# Substitutions in a nanobody against the antitoxin HigA

The target is a HigA family addiction module antidote protein from Actinomycetes, possibly a single domain of it.

Target sequence: MLDHPARADTRLGRQYRLAQATGLPQTRISEIARGKRAITIDTALRFSKALGVDDRFWINVQTDYDLEVERDLHADELAKVTELVAS

Starting nanobody: QVQLQESGGGLVQAGGSLRLSCVASGRTSSISGMVWFRQAPGKERKFVAAILFDLEMYAESVKGRFTISRDNAKNTVHLQMNSLKPEDTAVYYCHSRIRRGSDDYWGKGTQVTVSS

Backbone model:
């Protein structure tokens, strides 16, 4: 049942190390990586601490992703929104 | 300071492939995280893909077609773009948050043009 070391073990090993460093369940990290779970602020802060990046790194990525999804899904509805402040 | 330089853009027919590279130079231990954005003329800059450690995220419009990867030995992040479409035409920028409290680092961009 073990995956090939060059593919699955390397990725699983890195996700395991991230789980250990952050105190988060490995399944949560895997779900985030597959796009099945949104990143909370708590998770983003733990990633920032563990990996030495700006606190907003993953928050910004999640926001950009969510914006694209919402705009695409609701384009017709959003087009009907009235602009109150002229550009 | 850190400088980012994109390369690998060009003109390609629809269905083709390109591989973009973003090389970080200057005072950096390694690239922890990198984001690709793209901007078509007259459009806002849009998220394409991000990598941090073992985590990858893709815009829905490129998922399954684009793959982000990192070569830590060369401080390089790549974007493999397959099954290219005319709507992928844009200037592609890499962006890094290597340091807290400084301006974000952006490359100068590399043009990708996909003709039908």
């Amino acid at each position: 049942m073990l995956d090939h070391p060059a593919r699955a073990d390397t990725r699983l090993g890195r996700q395991y190390r991230l789980a250990q460093a952050t105190g988060l369940p490995q399944t949560r990290i895997s779900e985030i990586a597959r796009g099945k779970r949104a990143i909370t602020i708590d998770t983003a802060l733990r990633f920032s601490k563990a990996l030495g990046v700006d606190d907003r790194f993953w928050i910004n990525v999640q926001t950009d992703y969510d914006l694209e999804v919402e705009r695409d899904l609701h384009a017709d509805e959003l087009a009907k929104v009235t602009e109150l402040v002229a550009s | 300071q850190v400088q980012l330089q994109e390369s690998g853009g060009g003109l390609v027919q629809a269905g083709g492939s390109l591989r973009l590279s973003c090389v970080a130079s200057g005072r950096t231990s390694s690239i922890s995280g990198m984001v690709w954005f793209r901007q078509a003329p007259g459009k806002e800059r849009k998220f394409v893909a991000a990598i941090l450690f073992d985590l990858e995220m893709y815009a829905e419009s490129v998922k399954g077609r684009f793959t982000i990867s990192r070569d830590n030995a060369k401080n390089t992040v790549h974007l493999q773009m397959n099954s290219l479409k005319p709507e992928d035409t844009a200037v592609y920028y890499c962006h890094s948050r290597i340091r807290r409290g400084s301006d974000d680092y952006w490359g100068k961009g590399t043009q990708v043009t996909v003709s039908s």

All structures and binding outcomes here are computational predictions, untested by experiment. Residues are numbered sequentially along each chain, without an antibody numbering scheme.

The nanobody sits on a largely helical surface. Its CDR2 residues Leu52, Phe53, Leu55 and Met57 cover a hydrophobic patch that includes target Leu18, Leu51, Phe57, Trp58 and Val61, while its Asp54 and Glu56 pair with target Arg14 and Arg11. The framework reaches target Tyr65, Glu68 and Arg71. Each candidate is made from, and compared with, the best design so far, called the parent.

## F53V

F53V is predicted to weaken binding. In the parent, binder Phe53 lies against target Arg14, Leu18 and Leu51. The valine candidate has no reliable pose, so lost coverage by the ring is only a possible explanation. The parent stays.

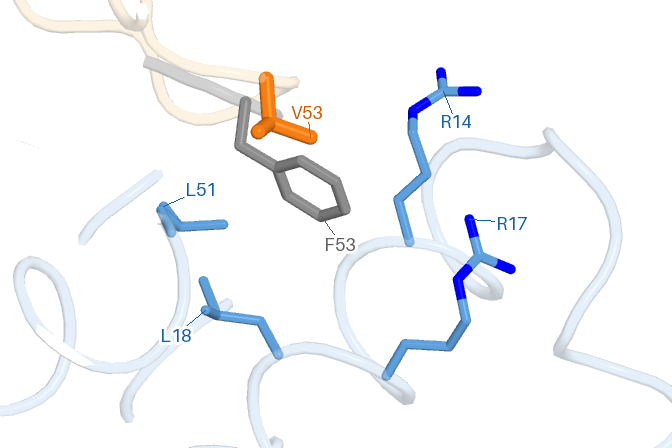
F53V near target Arg14, Leu18 and Leu51, with the old side chain gray, the new one orange and target residues blue. Here and below, any dashes link polar atoms that lie close in one sampled model; the text goes by what most predictions agree on, which may be fewer bonds.

## L52I/Y58W

L52I/Y58W is expected to reduce affinity sharply and is dropped. Binder Leu52 nestles among target Leu51, Val53, Phe57 and Trp58, whereas binder Tyr58 only grazes target Tyr65. No dependable pose emerges to show whether the altered branching or the larger ring is responsible.

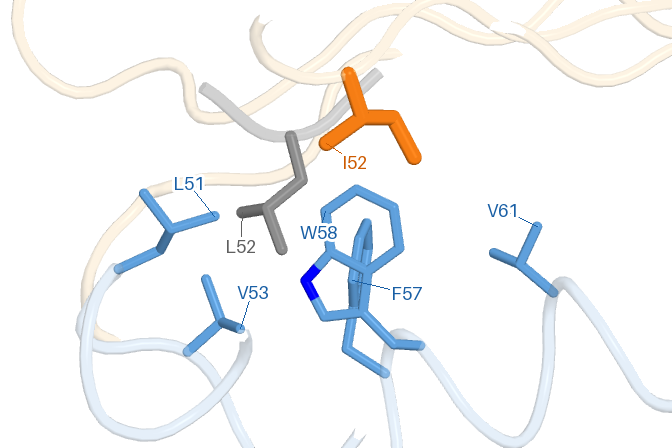
L52I beside target Leu51, Val53, Phe57 and Trp58.

## M34F/F53M/L55R

Binding is predicted to weaken greatly with M34F/F53M/L55R, which is discarded. Binder Met34 is marginal to the interface, but Leu55 fills a site formed by target Leu18, Ala33, Phe47 and Trp58. Burying arginine there is plausibly costly, though the pose is uncertain and the Phe53 ring is also gone.

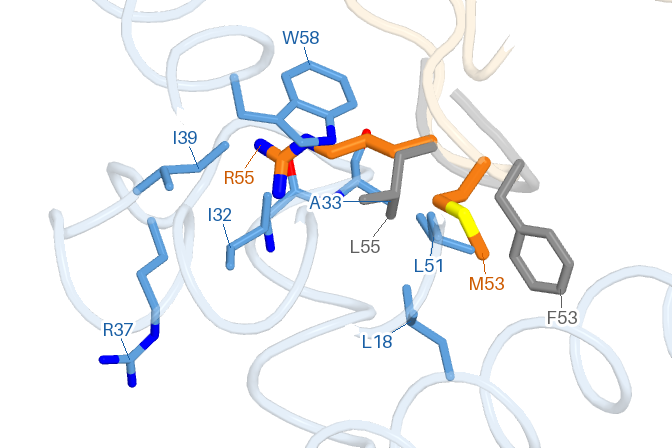
L55R and F53M laid onto the parent's pose, near target Leu18, Ala33, Leu51 and Trp58.

## M34L/L55V/E56W

M34L/L55V/E56W is expected to leave affinity about the same. Binder Leu34 remains peripheral, and the shorter Val55 keeps target Phe47 and Trp58 but loses Leu18 and Ala33. Binder Trp56 trades a salt bridge to target Arg11 for packing on Arg11 and Ala33, plus a hydrogen bond to the Ala33 backbone. Gains and losses may cancel, and the parent is retained.

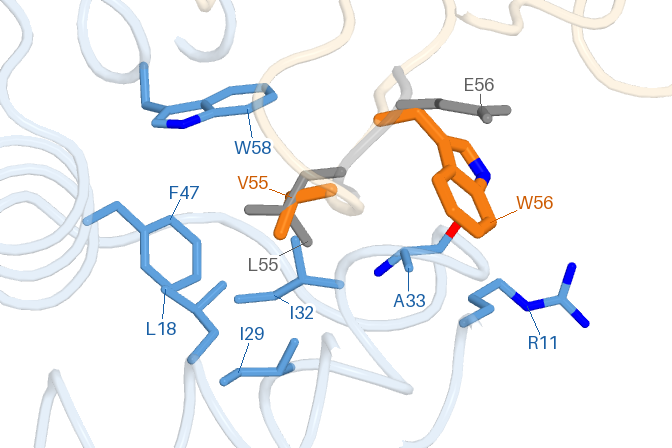
L55V and E56W with target Arg11, Ala33, Phe47 and Trp58.

## S32D/M57F/S102G

A large reduction in affinity is expected for S32D/M57F/S102G, so it goes no further. Binder Ser32 skims target Leu51 and Val53, Met57 rests on target Trp58, Val61, Gln62 and Tyr65, and Ser102 has no stable contact. The candidate cannot be placed reliably, and the cause remains open.

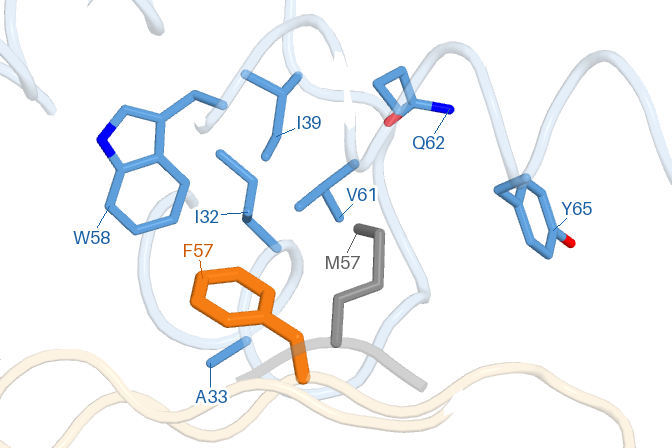
M57F among target Trp58, Val61, Gln62 and Tyr65.

## D54A/G101L

D54A/G101L is predicted to strengthen binding and becomes the parent. Binder position 54 gives up its salt bridge to target Arg14 and hydrogen bond to Gln15, and alanine simply packs against both. Binder Leu101, like the glycine before it, makes no lasting contact, while binder Arg97 gains a salt bridge to target Asp54. The lost polar bonds may not have repaid the cost of stripping water from a carboxylate, but neither substitution is tested alone.

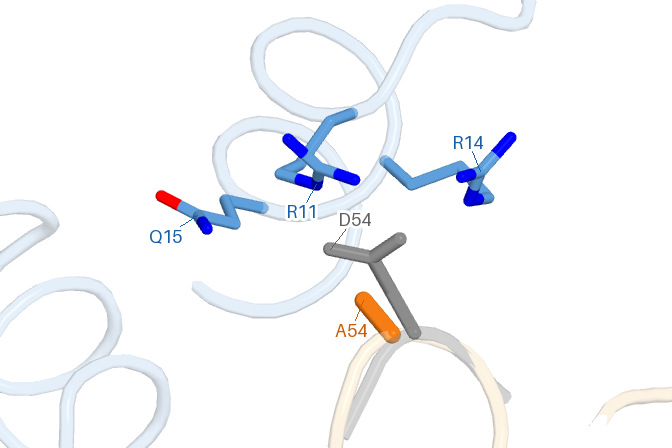
D54A facing target Arg11, Arg14 and Gln15.

## G33A/S96N

G33A/S96N is expected to reduce affinity and is set aside. Binder Ala33 gains packing on target Phe57, while Asn96 loses serine's faint contact with it. Binder Arg97 lets go of target Asp54, and binder Arg99 of target Val53, suggesting that a local gain comes with a shift in CDR3.

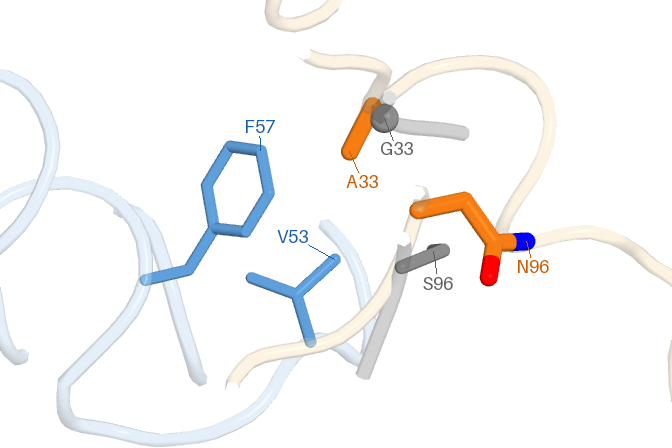
G33A and S96N near target Val53 and Phe57.

## I51V/L55M

With I51V/L55M, binding is predicted to weaken markedly, and the parent stands. Binder Ile51 only brushes target Phe57 and Trp58, whereas Leu55 sits against target Ala33, Phe47 and Trp58. Unbranched methionine may fit that site poorly, but there is no trustworthy pose to confirm it.

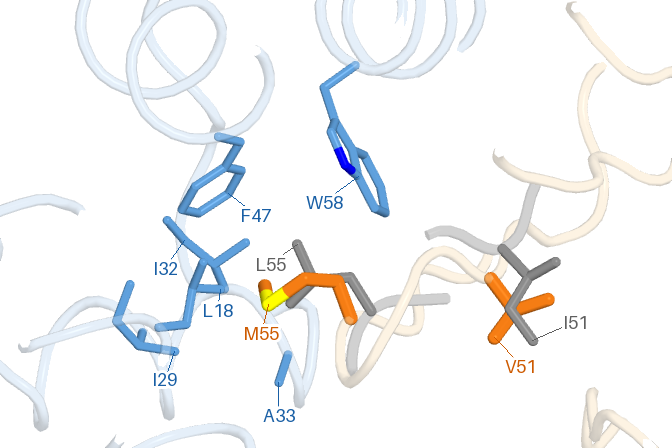
L55M and I51V with target Ala33, Phe47 and Trp58.

## A54D/I98A

A54D/I98A is predicted to weaken binding and is not kept. Binder Asp54 recovers its bonds to target Arg14 and Gln15, while Ala98 loses light contacts with target Gly52 and Val53. This fits a preference for alanine at binder position 54, although the CDR3 substitution could also be responsible.

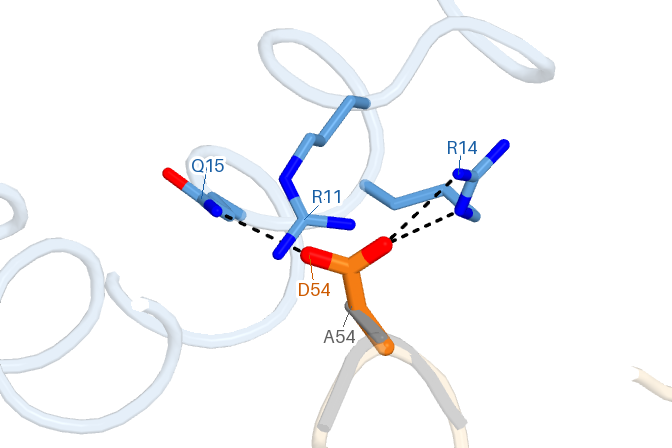
A54D beside target Arg11, Arg14 and Gln15.

## L52E/F53H

Affinity is expected to fall with L52E/F53H, leaving the parent in place. Binder Glu52 loses target Leu51 and puts a charge beside target Val53, Phe57 and Trp58, probably an unfavorable setting. Binder His53 keeps the ring's packing and adds a backbone hydrogen bond to target Arg14, but binder Ser32 loses its bond to the target Leu51 backbone.

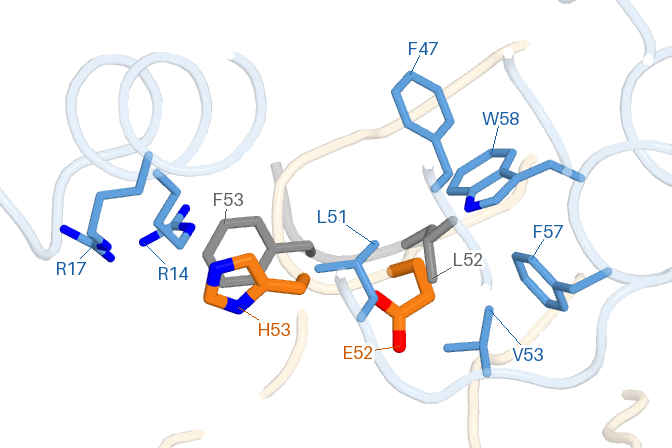
L52E and F53H among target Arg14, Leu51, Phe57 and Trp58.

## I51V/A59Y

I51V/A59Y is expected to reduce affinity and is passed over. Binder Val51 remains marginal. Where alanine hardly reached target Glu68, Tyr59 packs on target Tyr65, Glu68 and Val69 and hydrogen-bonds to Asp72 and the Glu68 backbone. However, binder Ser32, Arg97 and Arg99 lose contacts with the target's Leu51–Asp54 stretch. Despite a new Arg99 bond there, gripping one edge may loosen the other.

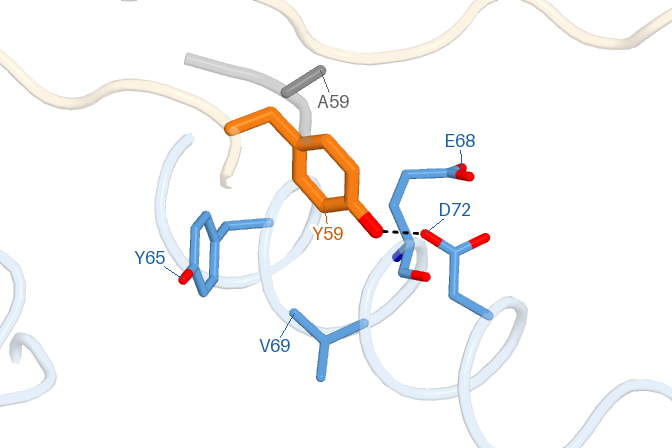
A59Y with target Tyr65, Glu68, Val69 and Asp72.

## S32Y/I98N

S32Y/I98N is predicted to weaken binding severely and is dropped. In the parent, binder Ser32 hydrogen-bonds to the target Leu51 backbone, and binder Ile98 skirts the adjoining loop. Tyrosine may be too bulky to replace that short-range bond, though the modelled pose is unreliable.

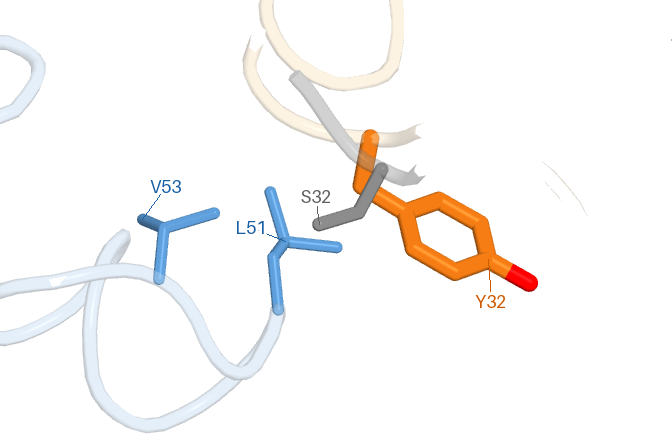
S32Y laid onto the parent's pose, near target Leu51 and Val53.

## G33I/L52I

For G33I/L52I, a steep reduction in affinity is expected, and the parent remains. Binder Gly33 lies close to target Val53 and Phe57, where isoleucine might crowd the interface. Both candidates containing L52I lack a credible pose, but each carries another substitution that could explain it.

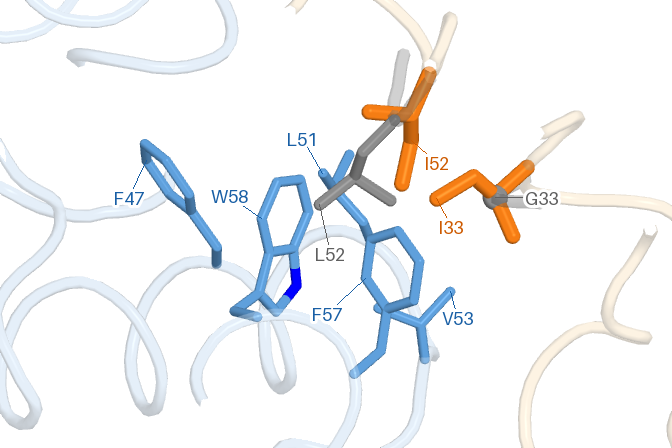
L52I and G33I near target Leu51, Val53, Phe57 and Trp58.

## M57F

On its own, M57F is predicted to weaken binding and is not adopted. The binder's new ring keeps target Trp58 and Val61 but exchanges Gln62 and Tyr65 for Ile32 and Ile39. In this parent, rigid phenylalanine may be unable to follow the helix as methionine does.

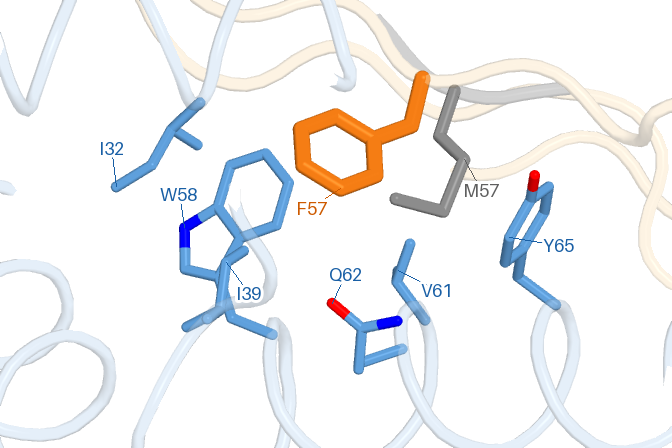
M57F with target Ile32, Ile39, Trp58, Val61 and Tyr65.

## S32N/L52T/F53V

S32N/L52T/F53V is expected to enhance affinity, and all three substitutions carry forward. Binder Asn32 bonds to the target backbone at Gly52 instead of Leu51. The smaller Thr52 keeps target Leu51, Phe57 and Trp58, while binder Val53 has only faint contacts. Binder Ala50 now reaches target Phe57, and binder Lys63 bonds to the target Arg34 backbone.

A slimmer CDR2 may let the nanobody settle differently. F53V alone was unfavorable in the starting design, so its effect may depend on its neighbors.

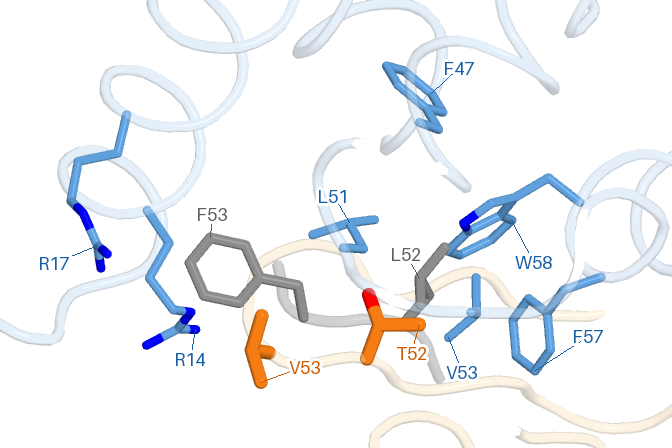
L52T and F53V with target Arg14, Leu51, Phe57 and Trp58.

## M57F

In this parent, M57F is predicted to strengthen binding and is kept. Binder Met57 packed only on target Trp58 and Val61, and phenylalanine adds target Ala33, Gly35 and Tyr65. The preceding substitutions appear to give the ring a better seat, which shows why a rejected substitution can merit retesting after its surroundings change.

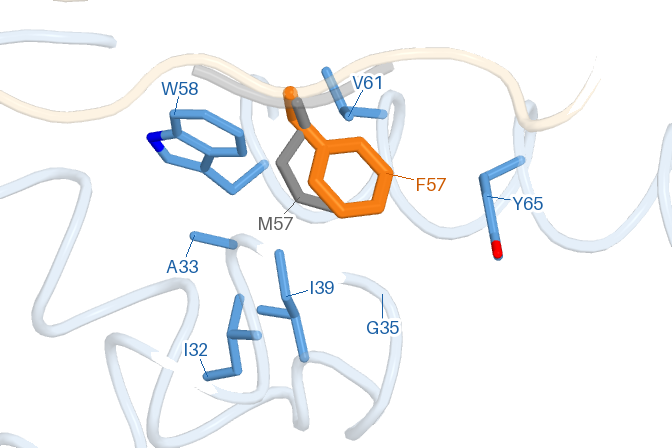
M57F among target Ala33, Gly35, Trp58, Val61 and Tyr65.

## N32D

N32D is expected to reduce affinity, so asparagine stays. Binder Asn32 packs on target Gly52 and hydrogen-bonds to its backbone, whereas aspartate only grazes Gly52 and Val53. The likely reason is that a carboxylate cannot donate a hydrogen bond to a backbone carbonyl.

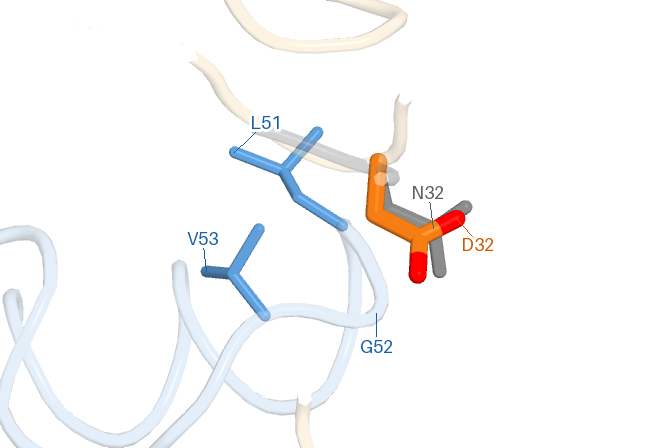
N32D beside target Leu51, Gly52 and Val53.

## What the target favors

The best design carries S32N/L52T/F53V/D54A/M57F/G101L. It has a confidently modelled interface and is predicted to bind far more strongly than the starting nanobody.

Final nanobody: QVQLQESGGGLVQAGGSLRLSCVASGRTSSINGMVWFRQAPGKERKFVAAITVALEFYAESVKGRFTISRDNAKNTVHLQMNSLKPEDTAVYYCHSRIRRLSDDYWGKGTQVTVSS

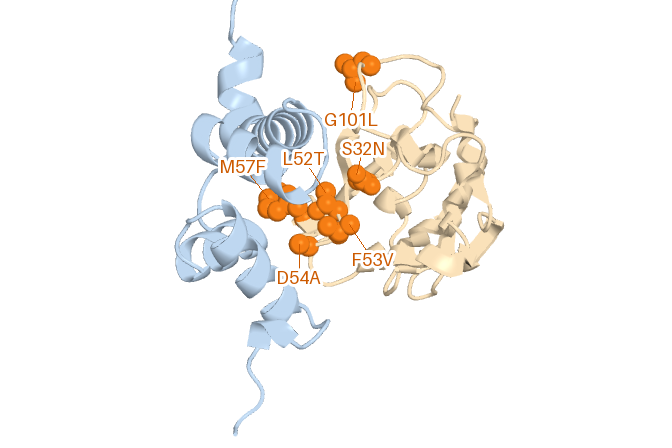
The final complex, with the target pale blue, the binder pale orange and side chains that differ from the start as orange spheres.

The predictions favor close, uncharged packing around target Phe57, Trp58 and Val61, supplied by binder Val35, Phe47, Ala50, Thr52, Leu55 and Phe57. Binder position 55 suits a branched aliphatic side chain. Phenylalanine at 57 is favored only after the change to Asn32 and the compact Thr52 and Val53, and small Ala54 accompanies them.

Polar contacts line the rim. Binder position 32 favors a modestly sized hydrogen-bond donor for the target's loop backbone. Binder Glu44 and Glu56 pair with target Arg71 and Arg14, while binder Glu60, Ser61 and Lys63 hydrogen-bond to target Tyr65, Glu68 and Arg34.

The predictions disfavor aspartate at binder position 32. Less certainly, because these came in combinations, they argue against charge at 52 or 55, isoleucine at 52, methionine at 55, bulk at 32 or 33, and added contacts that cost existing ones along the target's Gly52–Asp54 loop.